User: The target is an HTH araC/xylS-type domain-containing protein.

Target sequence: MGKIFQLQTREEIIHWFESKLFGPIIKLLSDNSKIQYVKIADRLMNMIHEQYDQEITLELYSKILNYHPVYLSRIFKREIGISFSDYLTDYRMKIAKVMLETTI

Starting nanobody, numbered sequentially along the chain: QVQLQESGGGLVQPGGSLRLSCAASGSVSSILNVGWYRQPPGKQREWVATILDSGRINYADSVKGRFAISRDNAKNTVYLQMNDLKPEDTAVYYCNARYRGGSSWGQGTQVTVSS

Reply: All structures and outcomes here are model predictions, not experimental results.

User: The binder's Leu52 rests against target Tyr87 and Asp90, and its Arg56 forms a salt bridge with Asp86. True or false: L52R + R56Y would cost the binder some binding.

Reply: True, predicted binding falls sharply, and no reliable pose emerges. Putting a charge in a packed position while removing a salt bridge may be responsible.

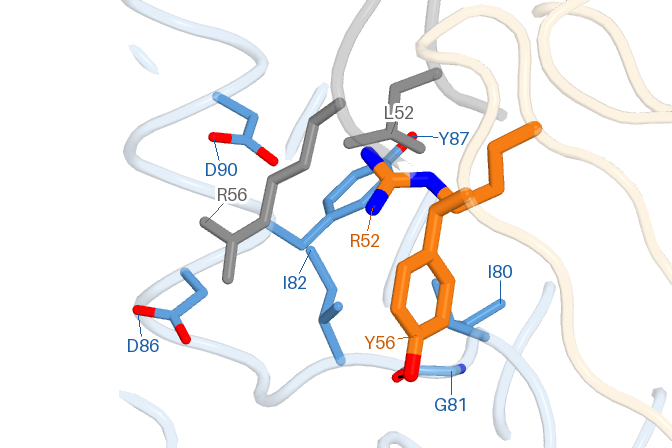
L52R + R56Y near target Ile82, Asp86, Tyr87 and Asp90, with old side chains gray, new ones orange and target residues blue. The close-ups each come from a single predicted structure, whose polar contacts are dashed; the text goes by what most predictions agree on, which may be fewer bonds.

User: Binder Leu32 touches target His49 and Tyr91, while Thr50 hydrogen-bonds to the target's Ile80 backbone. Is L32A + T50D likely to harm binding?

Reply: Yes, it is predicted to be very harmful, leaving the binder's placement uncertain. Alanine offers less packing surface, and aspartate may be costly to bury.

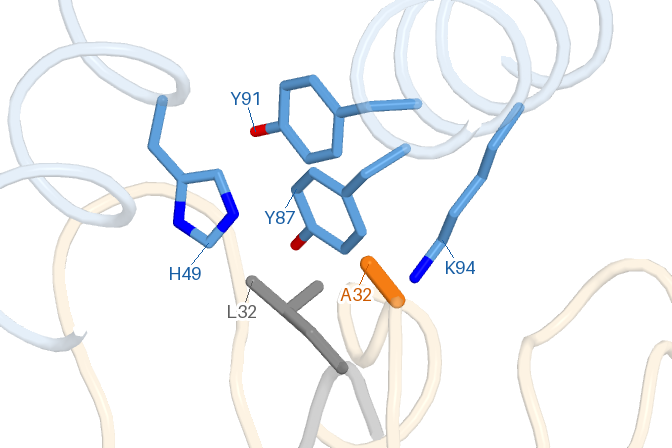
L32A beside target His49, Tyr87, Tyr91 and Lys94.

User: Binder Arg98 pairs with target Asp42 and lies against Met45 and Ile80; binder Gly101 grazes Asn46. What does R98Y + G101F do to the strength of the complex?

Reply: It weakens the modelled complex. Tyr98 keeps the packing and hydrogen-bonds to Asp42, while Phe101 reaches target Glu50. Either the lost salt bridge or the loss of glycine's flexibility could matter.

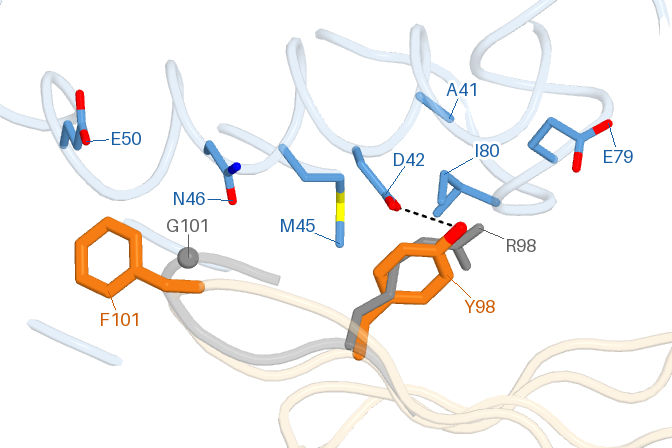
R98Y + G101F with target Asp42, Met45, Glu50 and Ile80.

User: Binder Asn33 only brushes target Met45 and Tyr87. Is N33A likely to make the binder stickier?

Reply: No, predicted binding is about unchanged. Ala33 makes no lasting contact, and although some contacts shift elsewhere, the asparagine appears to contribute little.

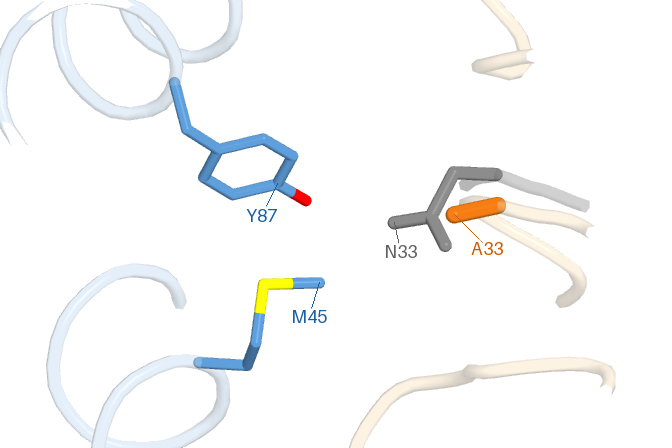
N33A near target Met45 and Tyr87.

User: Binder Asn58 hydrogen-bonds to the target's Gly81 backbone and touches Ile82; binder Arg100 hydrogen-bonds to Tyr91 and the His49 backbone. Pick the word for N58R + R100L binding: stronger or weaker?

Reply: Weaker, by prediction, with no dependable pose. Losing those hydrogen bonds is a plausible cause, though the two mutations cannot be judged separately.

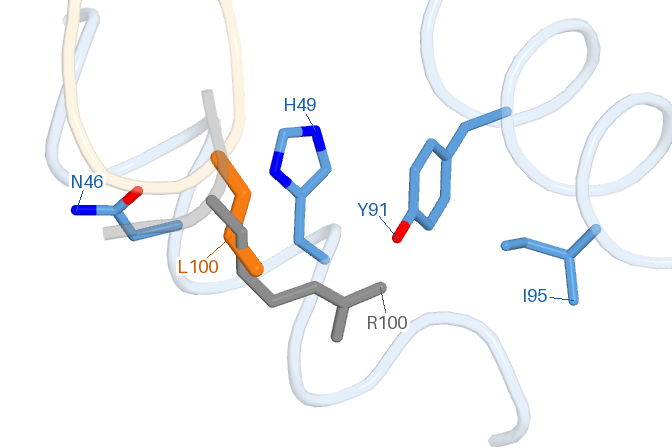
R100L among target Asn46, His49, Tyr91 and Ile95.

User: Binder Gly102 scarcely reaches target Asn46. True or false: G102R would cost some binding.

Reply: False; predicted binding is retained. Arg102 finds no steady partner, suggesting that it stays in solvent. With no gain, the mutation is not kept.

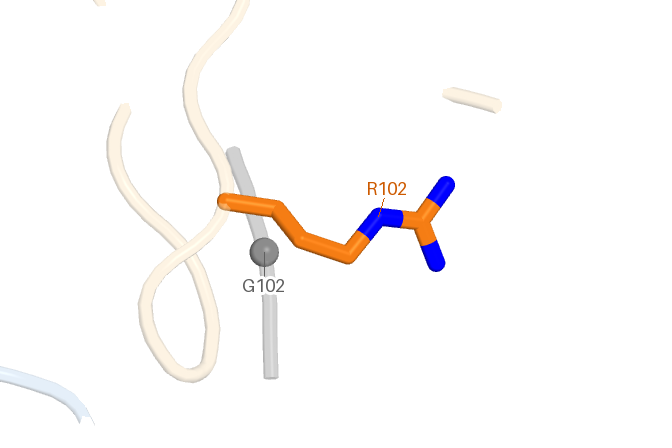
G102R, with no target residue close enough to draw.

User: Back to binder Arg98, which contacts target Asp42, Met45 and Ile80. Is R98Y alone likely to be harmful?

Reply: No, it is predicted to be neutral. Tyr98 lies against all three and hydrogen-bonds to Asp42, so the positive charge seems dispensable. That points to G101F as the liability in the earlier pair.

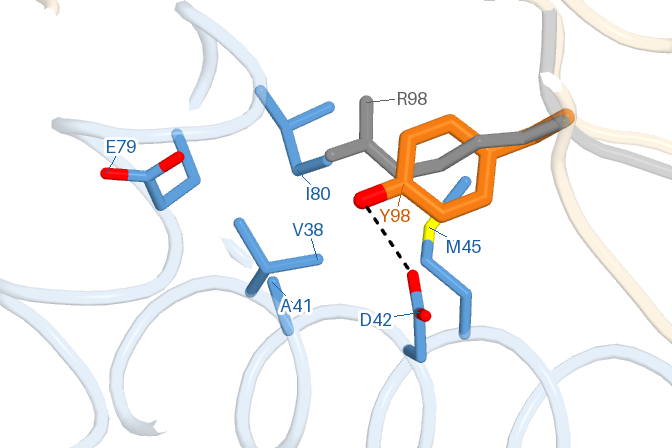
R98Y against target Asp42, Met45 and Ile80.

User: Binder Tyr99 makes only glancing contact with target Asn46 and His49. What does Y99H do to the complex's strength?

Reply: It weakens it in the prediction. His99 still skims Asn46, and binder Trp47 loses contact with target Ile80, but these small changes do not clearly explain the drop.

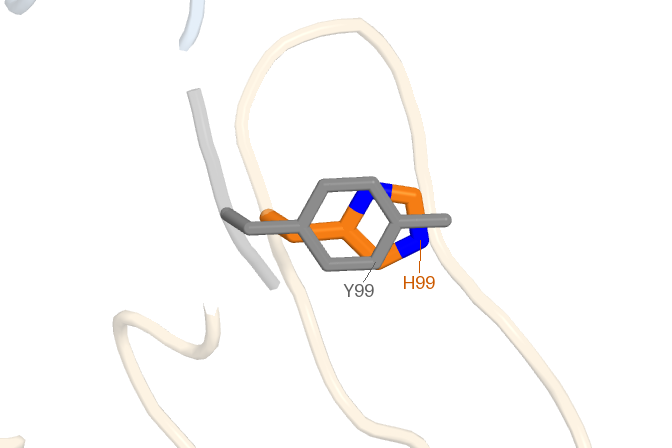
Y99H, with no target residue within drawing range.

User: At that same lightly touching Tyr99, is Y99F likely to make the binder stickier?

Reply: No, binding is expected to stay level. Phe99 keeps both faint contacts. The hydroxyl looks unnecessary, while the six-membered ring may support the loop better than histidine does.

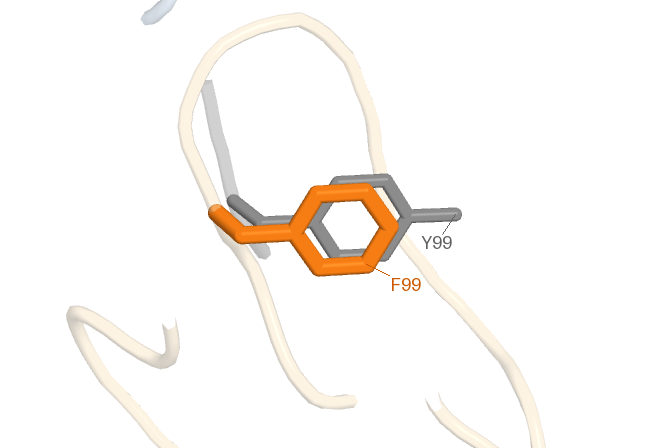
Y99F, with no target residue near enough to show.

User: Binder Asp53 and Arg98 form salt bridges with target Lys94 and Asp42, respectively. Is binding stronger or weaker with D53Q + R98N?

Reply: Much weaker in the model, which cannot place this mutant reliably. Since tyrosine is tolerated at 98, the likelier causes are lost bulk there, the lost Asp53 charge, or both.

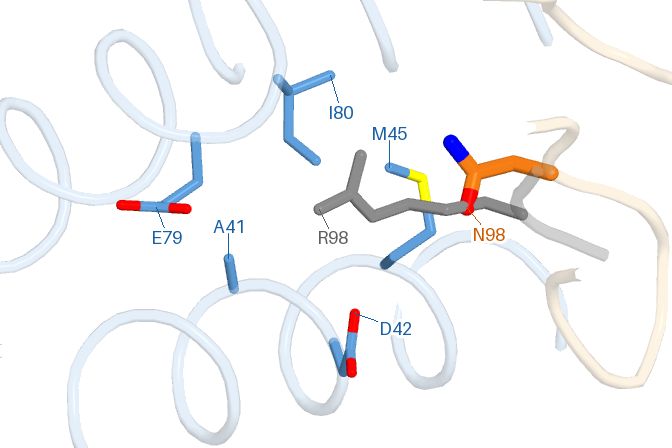
R98N near target Asp42, Met45 and Ile80.

User: Binder Leu52 sits against target Tyr87 and Asp90. True or false: L52F would sacrifice some binding.

Reply: True, predicted binding is reduced. Phe52 touches target Ile80, Ile82 and Tyr87. Target Asp90 gains a salt bridge with binder Arg56 but loses its hydrogen bond to Ser54, so the larger ring may disturb a close fit.

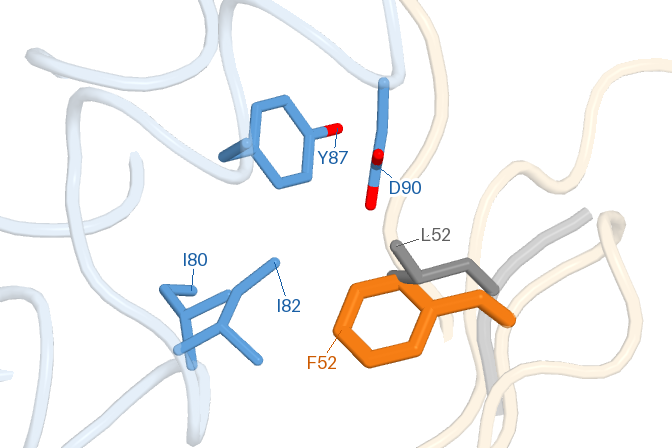
L52F among target Ile80, Ile82, Tyr87 and Asp90.

User: Binder Arg56 pairs with target Asp86, and binder Asn58 contacts Gly81 and Ile82. Is R56D + N58G likely to hurt binding?

Reply: Yes, the predicted harm is severe, with no trustworthy pose. Asp56 would probably repel Asp86, and glycine has no side chain to replace asparagine's contacts.

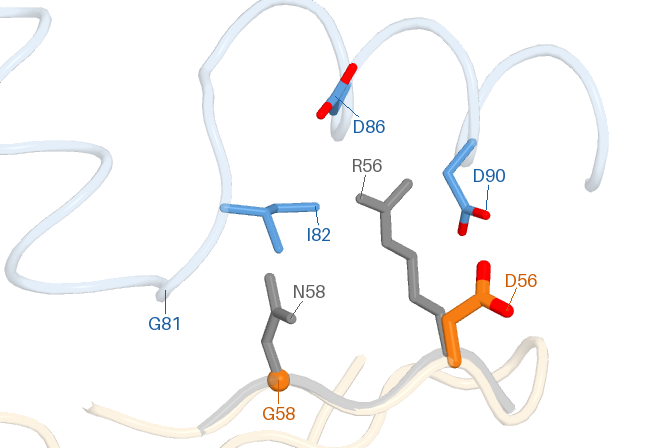
R56D + N58G laid onto the parent's pose, beside target Gly81, Ile82, Asp86 and Asp90.

User: The parent sequence is still the starting one, its Asn33 just grazing target Met45 and Tyr87. What does N33L do to the strength of the complex?

Reply: It greatly strengthens the predicted complex, and this mutant becomes the parent sequence. Leu33 settles against Tyr87, while binder Arg56 adds contact with target Ile82 and a salt bridge with Asp90. Leucine probably covers a hydrophobic patch that alanine is too short to reach.

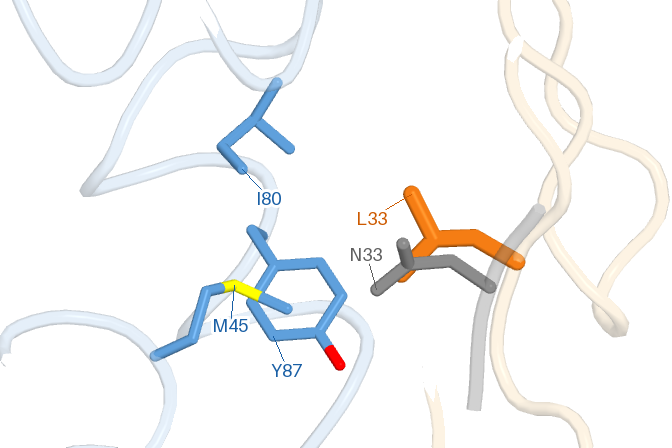
N33L facing target Met45, Ile80 and Tyr87.

User: Binder Leu33 now touches target Tyr87, and binder Ser103 has no steady partner. Is L33Y + S103N likely to make the binder stickier?

Reply: Yes, it is predicted to be stickier, and both mutations enter the parent sequence. Tyr33 presses on target Ile80 and hydrogen-bonds to its backbone, whereas Asn103 merely brushes Asp42. Tyrosine's combination of ring and hydroxyl may suit this site, but neither mutation is tested alone.

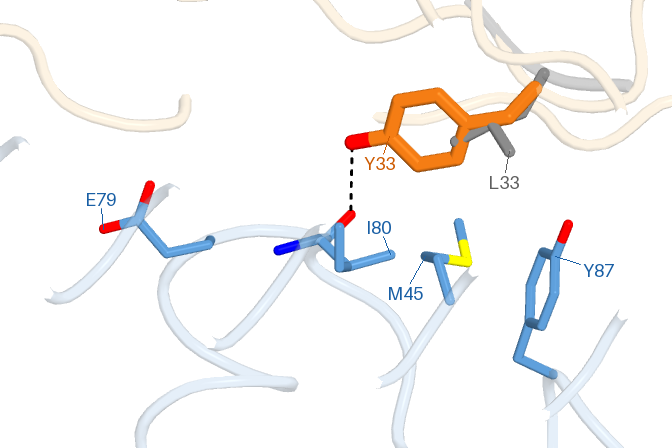
L33Y with target Met45, Glu79, Ile80 and Tyr87.

User: Binder Tyr33 and Arg100 lie against target Ile80 and His49, respectively, each hydrogen-bonding to the backbone. Pick the word for Y33M + R100I: stronger or weaker?

Reply: Far weaker, as modelled. The pose shifts, with Met33 on target Ile80 and Tyr87, and Ile100 on Lys94, Ile95 and Val98. The new hydrophobic contacts apparently cannot make up for the lost hydrogen bonds.

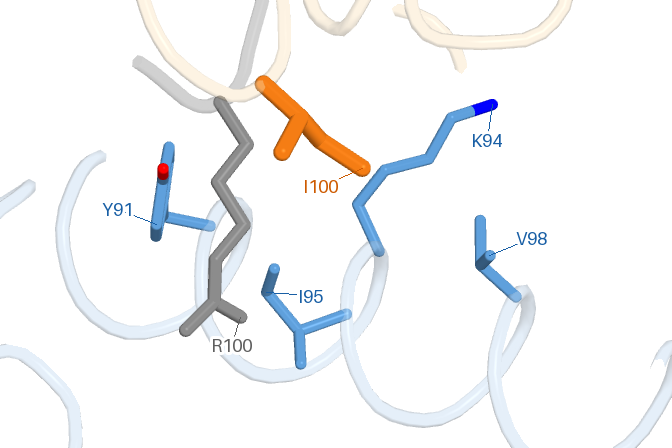
R100I near target Tyr91, Lys94, Ile95 and Val98, with the old binder laid onto the new pose.

User: Binder Leu52 nestles among target Ile82, Tyr87 and Asp90, and binder Gly101 skims Asn46. True or false: L52E + G101L would cost binding.

Reply: True, the predicted loss is large, and no convincing pose remains. Glutamate probably fares badly beside hydrophobic residues and acidic Asp90, and leucine may constrain the loop at 101.

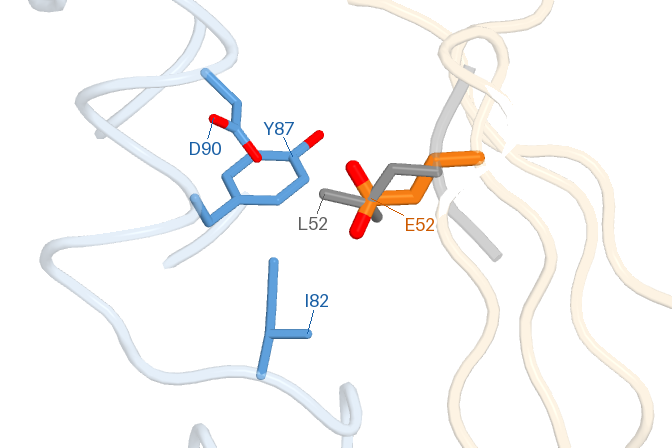
L52E beside target Ile82, Tyr87 and Asp90.

User: Binder Tyr33 holds target Ile80, while binder Arg56 touches Ile82 and bridges Asp86 and Asp90. Is Y33Q + R56E likely to be harmful?

Reply: Yes, it is expected to be very harmful, and the pose is unresolved. Charge repulsion at 56 would fit the earlier R56D mutant too, though both carry a second mutation, here removing the Tyr33 ring.

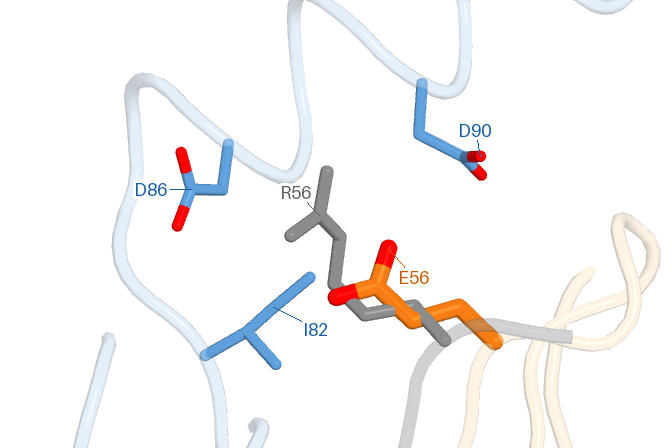
R56E near target Ile82, Asp86 and Asp90.

User: Binder Arg100 leans on target His49 and hydrogen-bonds to its backbone. What does R100V alone do to the complex?

Reply: It greatly weakens predicted binding. Val100 meets target Lys94 and Ile95 instead, and binder Leu32 also leaves His49. Arginine's reach and polar tip may position this loop, so R100I could account for the earlier loss with Y33M.

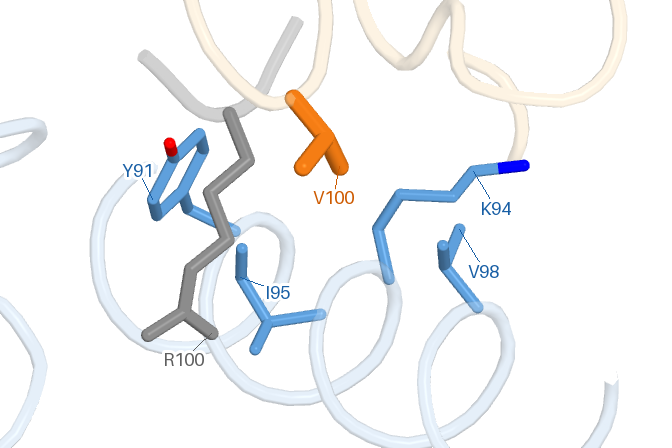
R100V near target Tyr91, Lys94, Ile95 and Val98, with the old binder laid onto the new pose.

User: Binder Leu32 touches target His49, Tyr91 and Lys94; binder Arg98 pairs with Asp42 and touches Ile80. Is L32V + R98W likely to make the binder stickier?

Reply: Yes, predicted binding improves, and both mutations are kept. Val32 contacts target Tyr87, Tyr91 and Lys94, while Trp98 covers Met45, Asn46 and His49. Broad aromatic packing may outweigh the salt bridge, with the smaller valine perhaps making room, but their separate contributions are unknown.

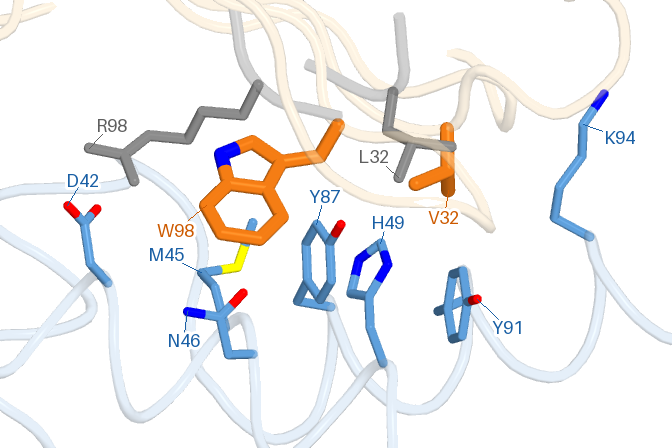
L32V + R98W with target Met45, Asn46, His49, Tyr87, Tyr91 and Lys94.

User: Which design is best overall?

Reply: The one carrying L32V + N33Y + R98W + S103N, predicted to bind far better than the start, with a confidently modelled interface.

Final sequence: QVQLQESGGGLVQPGGSLRLSCAASGSVSSIVYVGWYRQPPGKQREWVATILDSGRINYADSVKGRFAISRDNAKNTVYLQMNDLKPEDTAVYYCNAWYRGGNSWGQGTQVTVSS

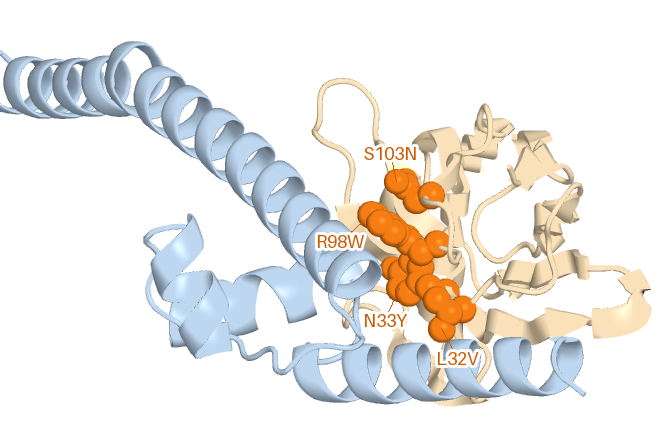
The whole final complex, target pale blue and binder pale orange, with side chains that differ from the start as orange spheres.

User: What does this target want from a binder?

Reply: The predictions favor hydrophobic coverage of target Ile80, Ile82 and Tyr87. The clearest gain comes at binder position 33, where leucine helps on its own and tyrosine adds a backbone hydrogen bond. Leucine suits binder position 52, and a large side chain suits 98, particularly tryptophan against target Met45 and His49 when paired with binder Val32.

Around that core, they favor complementary charges: binder Arg56 facing target Asp86 and Asp90, and binder Asp53 facing Lys94. The binder's Thr50 and Asn58 supply hydrogen bonds to the target backbone. Support for these four comes from contacts and double mutants, while single mutants support keeping Arg100 and either tyrosine or phenylalanine at 99.

In the binder, the predictions argue against phenylalanine at 52, histidine at 99 and valine at 100. Less directly, they disfavor other aliphatic residues at 100, charges at 52, acids at 50 or 56, and bulky replacements for Gly101.